Nanobody mutations against Stage V sporulation protein S

Target, Stage V sporulation protein S: MEVLKVSARSRSTAVAGAIAGVIREGNVAEVQAIGAGAVNQAVKAVAIARTYLEEDGIDIVCIPSFVEIDIDGQERTAVKLTVRRAS

Starting nanobody (VHH): QVQLQESGGGLVQAGGSLRLSCVASGRISSSDIMVWFRQAPGKERKFVAAIEDGEPSYAESVKGRFTISRDNAKNTVHLQMNSLKPEDTAVYYCHSPSLRTGKSYWGKGTQVTVSS

Predicted starting complex, target first:
């Protein structure tokens, strides 16, 4: 499993490239985003990654959940997108 | 229907430069995403660079050496490749994921060969 942290400033195209790379290697991508802007970029990245993987014949699923992470001594709730190959 | 055609590939010595072009025909908005991928012999296809709403992004391996730009008047995307290394040898593909339709488009690729 590879953890990818996304911010509102992240470029969805580059994050999508990282997701596709993880999936091509046979791993699961865990995308973490805090706040509406970061979540928007994370979801767009998954959608774009799907098109990157289309030529490889790889289909993916995305399972959203919540995770608590510690940032500068404060506990924050992040959205976690678990991205893996479809069975 | 959108068709993508790459050009500008060739043989170049290490340290040299090449400029790739991808011309899009058909319905591509200036706000649509344009992406460059490359595939080295025996390797999987890898993200290189993209431009979305005029904002470029790059794979770590090419940052500072490659520059993506877009000429909306000519419906063309360019990849300026400087300080080329043998590991940049690959077929370079142009790709356009359409978030509006879910349909994606790929070019046929252009060969870049970097010799030492």
């Amino acid at each position: 499993m590879e953890v990818l942290k996304v911010s509102a400033r992240s470029r969805s195209t580059a994050v999508a490239g990282a997701i596709a790379g993880v999936i091509r290697e046979g791993n699961v991508a865990e995308v973490q985003a805090i706040g509406a802007g970061a979540v928007n970029q994370a979801v767009k990245a998954v959608a774009i990654a799907r098109t990157y993987l289309e030529e490889d014949g790889i289909d993916i699923v995305c399972i959203p959940s919540f995770v608590e992470i510690d940032i500068d001594g404060q506990e924050r709730t992040a959205v976690k997108l678990t991205v893996r190959r479809a069975s | 229907q959108v068709q993508l055609q790459e050009s500008g590939g060739g043989l170049v010595q290490a340290g040299g430069s090449l400029r790739l072009s991808c011309v899009a025909s058909g319905r591509i908005s200036s706000s649509d995403i344009m992406v460059w991928f490359r595939q080295a012999p025996g390797k999987e296809r890898k993200f290189v660079a993209a431009i979305e709403d005029g904002e470029p992004s790059y794979a770590e391996s090419v940052k500072g050496r490659f520059t993506i730009s877009r000429d909306n008047a000519k419906n063309t995307v360019h990849l300026q490749m400087n300080s080329l290394k043998p590991e940049d040898t690959a077929v370079y593909y142009c790709h356009s994921p359409s978030l509006r339709t879910g349909k994606s488009y790929w070019g046929k690729g252009t060969q870049v060969t970097v010799s030492s």

The site comprises target residues T13, A14, G17, R24, I48, T51, Y52, E54 and E55 in helices, plus R11 in a loop. All structures and binding effects are computed, and none has been checked by experiment.

Numbering runs sequentially along each chain, without an antibody scheme, and residues belong to the binder unless marked as the target's. Each candidate is made from and compared with the baseline, the best design so far.

1. I33->M + S104->R changes CDR1 and CDR3. The starting design has no reliable placement on the target, so neither residue has assignable contacts. The pair is predicted to impair binding and is dropped. Placement stays uncertain, leaving no contacts to explain the result.

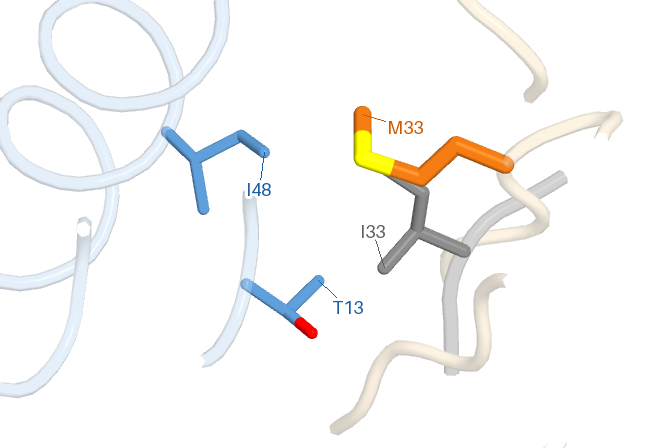
I33->M near target T13 and I48, with the old side chain gray, the new one orange and target residues blue. The close-ups each come from a single predicted structure, whose polar contacts are dashed; only those that persist from model to model count as bonds in the text.

2. I33->A shortens the same CDR1 residue, whose contacts are still undefined. Predicted binding improves, and this becomes the baseline. The nanobody now takes up a defined position, with A33 grazing target T13. A small side chain may let the surrounding surface approach the target helix.

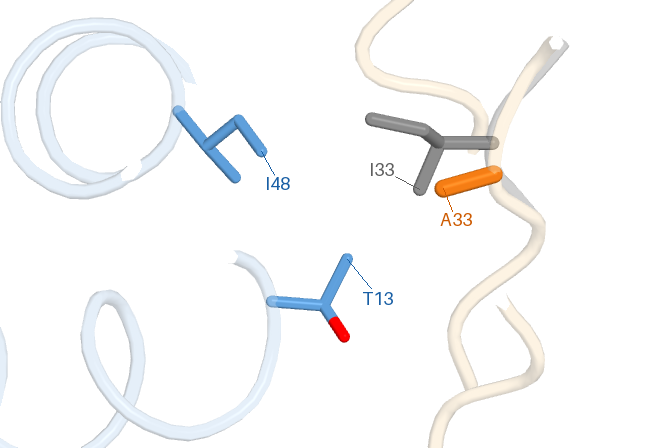
I33->A beside target T13 and I48.

3. S57->R replaces a CDR2 serine that lightly brushes target R11, T13 and A14. The mutation is predicted to impair binding severely and is discarded. No dependable binding mode remains. Arginine is probably too long for this space, and it would bring positive charge close to target R11.

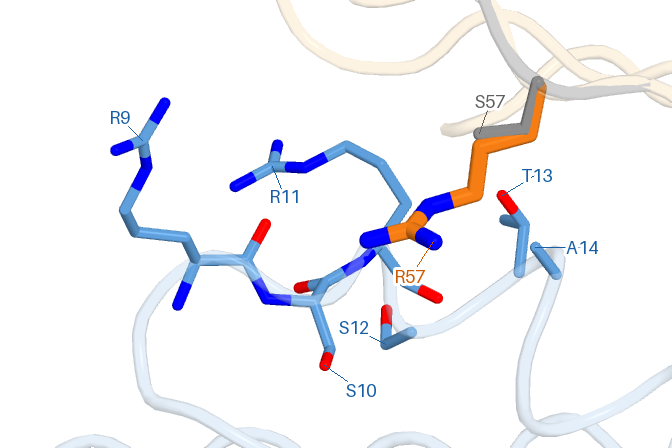
S57->R overlaid on the baseline's pose, with target R9, S10, R11, S12, T13 and A14.

4. H95->Y + L99->V alters CDR3, where H95 hydrogen-bonds to target T51 and lies against target T51 and Y52, while L99 rests on target I48. Modeled binding is greatly impaired, so the baseline stays. The complex becomes poorly defined. Tyrosine may crowd the helix, or valine may fall short of target I48, but the two effects cannot be separated.

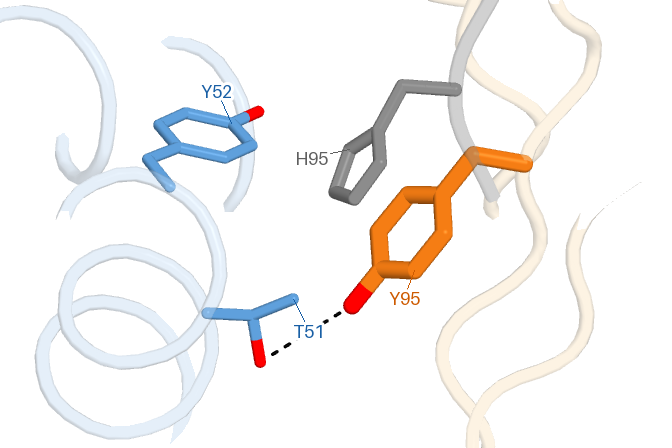
H95->Y with target T51 and Y52.

5. P97->L replaces a CDR3 proline that sits against target I48 and T51. It is predicted to improve binding and is carried forward. L97 keeps both partners. Elsewhere, W106 gains contact with target Y52, F47 loses it, and E44 loses its salt bridge to target R24. Freeing the backbone from proline while keeping a nonpolar side chain may let the interface settle differently.

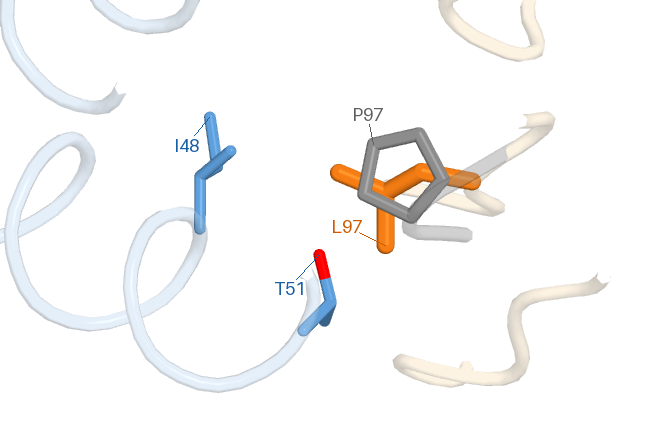
P97->L against target I48 and T51.

6. E52->D shortens a CDR2 glutamate that hydrogen-bonds to target S12 and T13, including the latter's backbone, and also leans on that threonine. The prediction is a large impairment of binding, and the baseline keeps E52. The candidate cannot be placed reliably. In this loop context, a carboxylate one methylene shorter may fail to reach its partners.

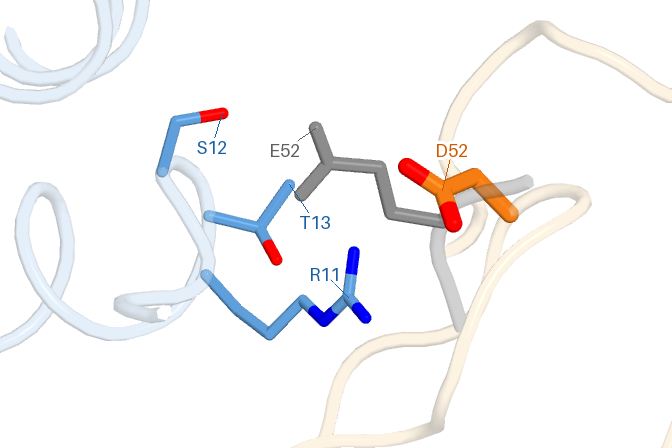
E52->D superimposed on the baseline's pose, with target R11, S12 and T13.

7. D53->E lengthens a CDR2 residue that has no consistent contact with the target. Predicted binding is essentially unchanged, and D53 stays. E53 finds no lasting partner either, which probably explains why its extra reach makes little difference here.

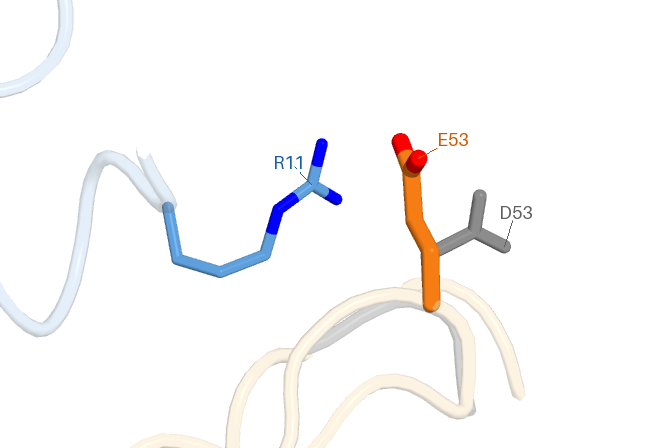
D53->E shown with target R11.

8. D32->N + L97->P neutralizes a CDR1 residue with no regular target partner and restores proline where leucine meets target I48 and T51. Together they are predicted to impair binding, and neither is kept. N32 remains unengaged, while P97 retains only target I48. Candidate 5 makes proline the likelier cause, although N32 may contribute.

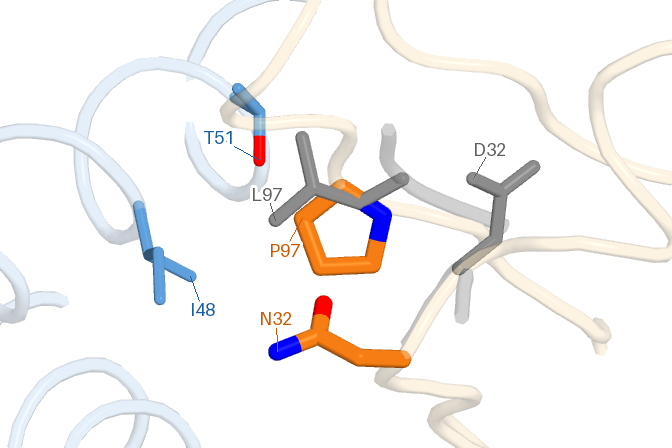
D32->N + L97->P with target I48 and T51.

9. L97->Y puts an aromatic ring in place of the leucine lying on target I48 and T51. Computed binding is sharply impaired, so L97 remains. The model no longer settles on a clear orientation. The space beside this helix probably cannot accommodate a large, rigid ring with a polar tip.

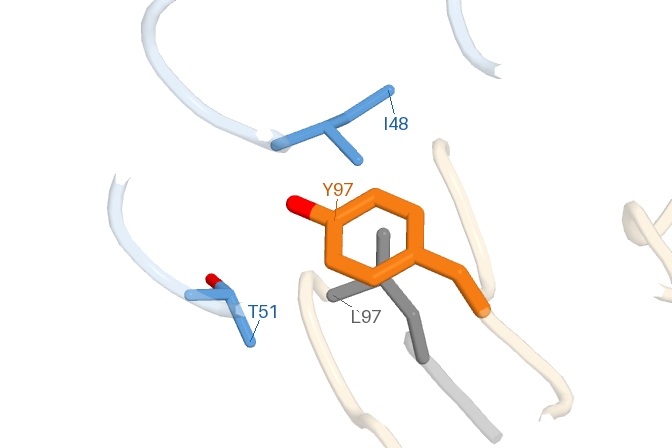
L97->Y next to target I48 and T51.

10. V35->M + S57->W enlarges V35 in CDR1, which contacts target Y52, and S57, which now rests against target R11. The pair is predicted to impair binding heavily and is set aside. Its contacts are too uncertain to assign. Crowding at position 57 would fit candidate 3 as well, but methionine could also disturb the fit around target Y52.

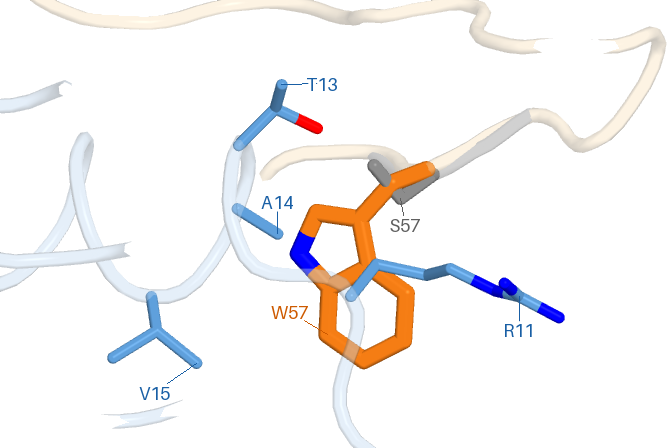
S57->W laid onto the baseline's pose, with target R11, T13, A14 and V15.

11. E52->D + E55->I changes two CDR2 glutamates: E52 hydrogen-bonds to target S12 and T13, and E55 only skims target R11. Predicted binding improves, and both mutations enter the baseline. D52 forms a salt bridge with target R11 while hydrogen-bonding to and resting on target T13. I55 lies along target R11, and a close approach of like charges between E44 and target D56 disappears. Since E52->D alone is strongly disfavored, isoleucine may be holding the arginine where the shorter acid can reach it.

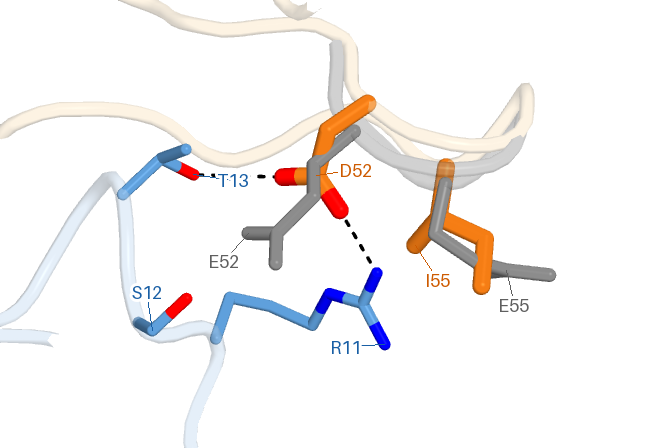
E52->D + E55->I around target R11, S12 and T13.

12. D53->E + L97->V lengthens an aspartate that now just reaches target R11 and trims the leucine on target I48 and T51. This is predicted to improve binding and becomes the baseline. E53 makes a salt bridge to target R11, while V97 only brushes leucine's former partners. The bridge, absent in candidate 7, may depend on the altered CDR2. It is a plausible source of the gain, but valine's share is not isolated.

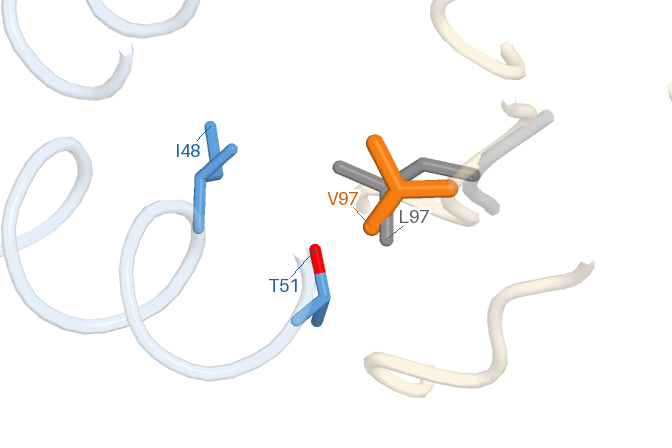
L97->V beside target I48 and T51.

13. I55->D swaps the isoleucine lying along target R11 for an acid. Modeled binding is severely impaired, and I55 is retained. No trustworthy placement emerges. With D52 and E53 already pairing with the arginine, another carboxylate may repel its neighbors while giving up useful nonpolar contact.

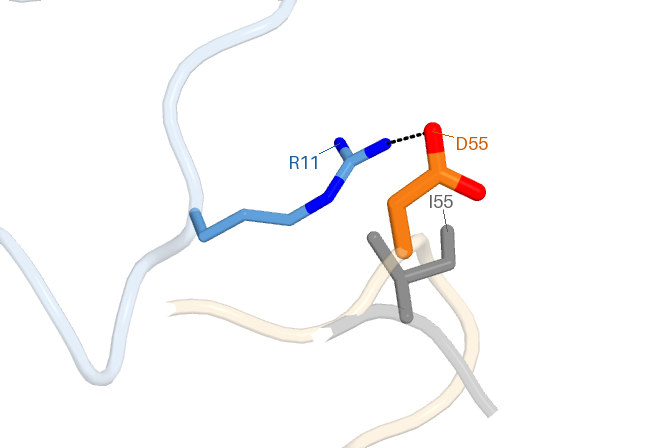
I55->D near target R11.

14. I55->F + L99->G puts a ring where isoleucine meets target R11 and removes the side chain covering target I48. The combination is expected to impair binding greatly and is dropped. The binding mode becomes unclear. Phenylalanine may fit poorly, or glycine may leave a gap and loosen CDR3; either could account for the result.

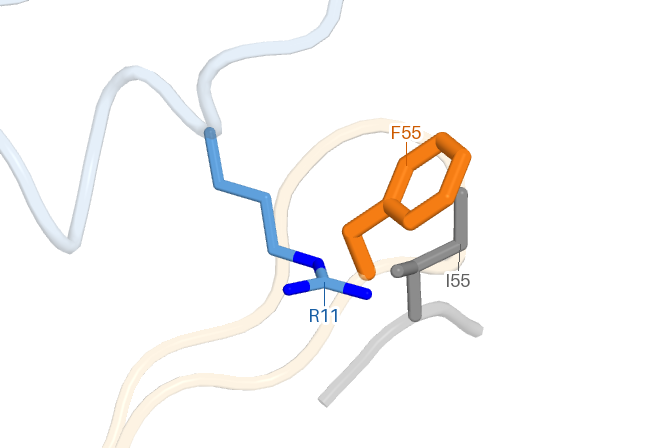
I55->F alongside target R11.

15. P56->A + H95->F replaces a CDR2 proline with no persistent target contact and the histidine that touches target T51 and Y52, hydrogen-bonding to the former. Predicted binding stays about level, and the baseline is unchanged. A56 remains unengaged, and F95 keeps both neighbors without the hydrogen bond. W106 gains a hydrogen bond to target E55, while S104 loses contact with target T51. Ring packing may be the main role of position 95, or these changes may offset one another.

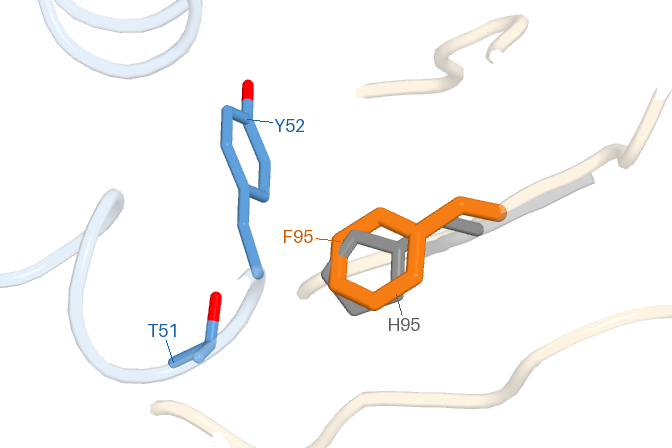
H95->F against target T51 and Y52.

16. D52->N removes the charge from the residue that forms a salt bridge with target R11 and a hydrogen bond with target T13. It is predicted to impair binding substantially and is not kept. N52 holds no stable contact, and E53 also loses its bridge to target R11, although F47 gains contact with target T13. Because asparagine is close to aspartate in size, the charge probably anchors this part of CDR2.

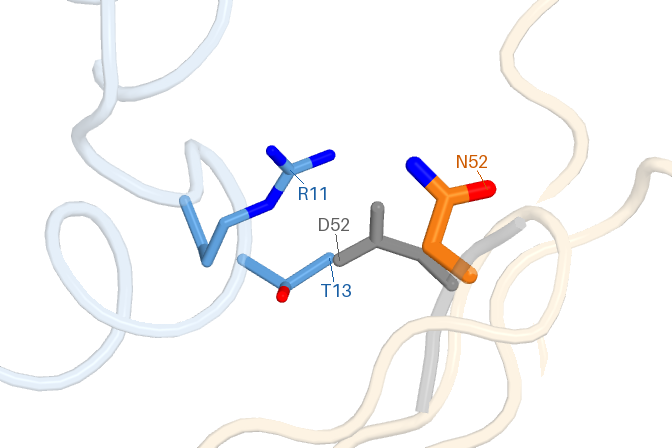
D52->N with target R11 and T13.

The best design overall is candidate 12, which carries I33->A + E52->D + D53->E + E55->I + P97->V relative to the start. Its predicted binding is greatly improved, and its interface is modeled with confidence.

Final sequence: QVQLQESGGGLVQAGGSLRLSCVASGRISSSDAMVWFRQAPGKERKFVAAIDEGIPSYAESVKGRFTISRDNAKNTVHLQMNSLKPEDTAVYYCHSVSLRTGKSYWGKGTQVTVSS

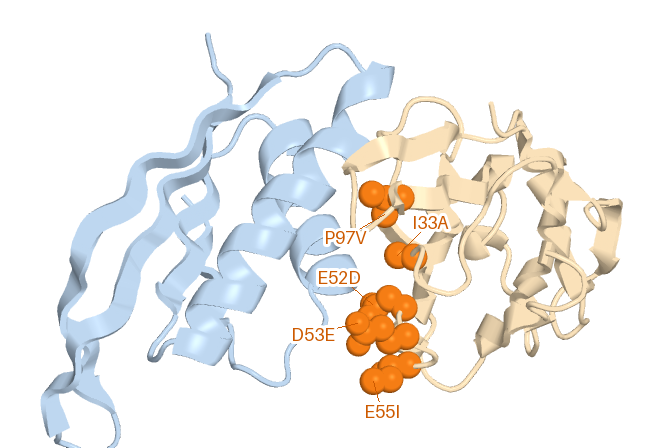
The final complex, with the target pale blue, the binder pale orange and side chains that differ from the start as orange spheres.

Against this target, the predictions favor a CDR2 that surrounds target R11 with both charge and nonpolar surface. D52 and E53 supply salt bridges, while aliphatic I55 and small S57 lie against the arginine. A50 and D52 cover target T13, and a small residue is preferred nearby at position 33. These choices appear to depend on context, since D52 and E53 each enter the baseline only with a second mutation.

Around target I48, T51 and Y52, the favored surface is largely hydrophobic. V35, F37 and W106 gather around target Y52, L99 covers target I48, and S104 meets target T51. Position 95 accepts a histidine or phenylalanine ring, and position 97 suits a modest aliphatic side chain. The framework extends the interface, with F47 on target A14 and G17, and E44 and the R45 backbone at target R24.

The predictions argue against a neutral amide at 52, an acid at 55, bulk at 57, and proline or tyrosine at 97. Shrinking L99, enlarging V35, tyrosine at 95 and phenylalanine at 55 also look risky, though that evidence comes only from paired mutations.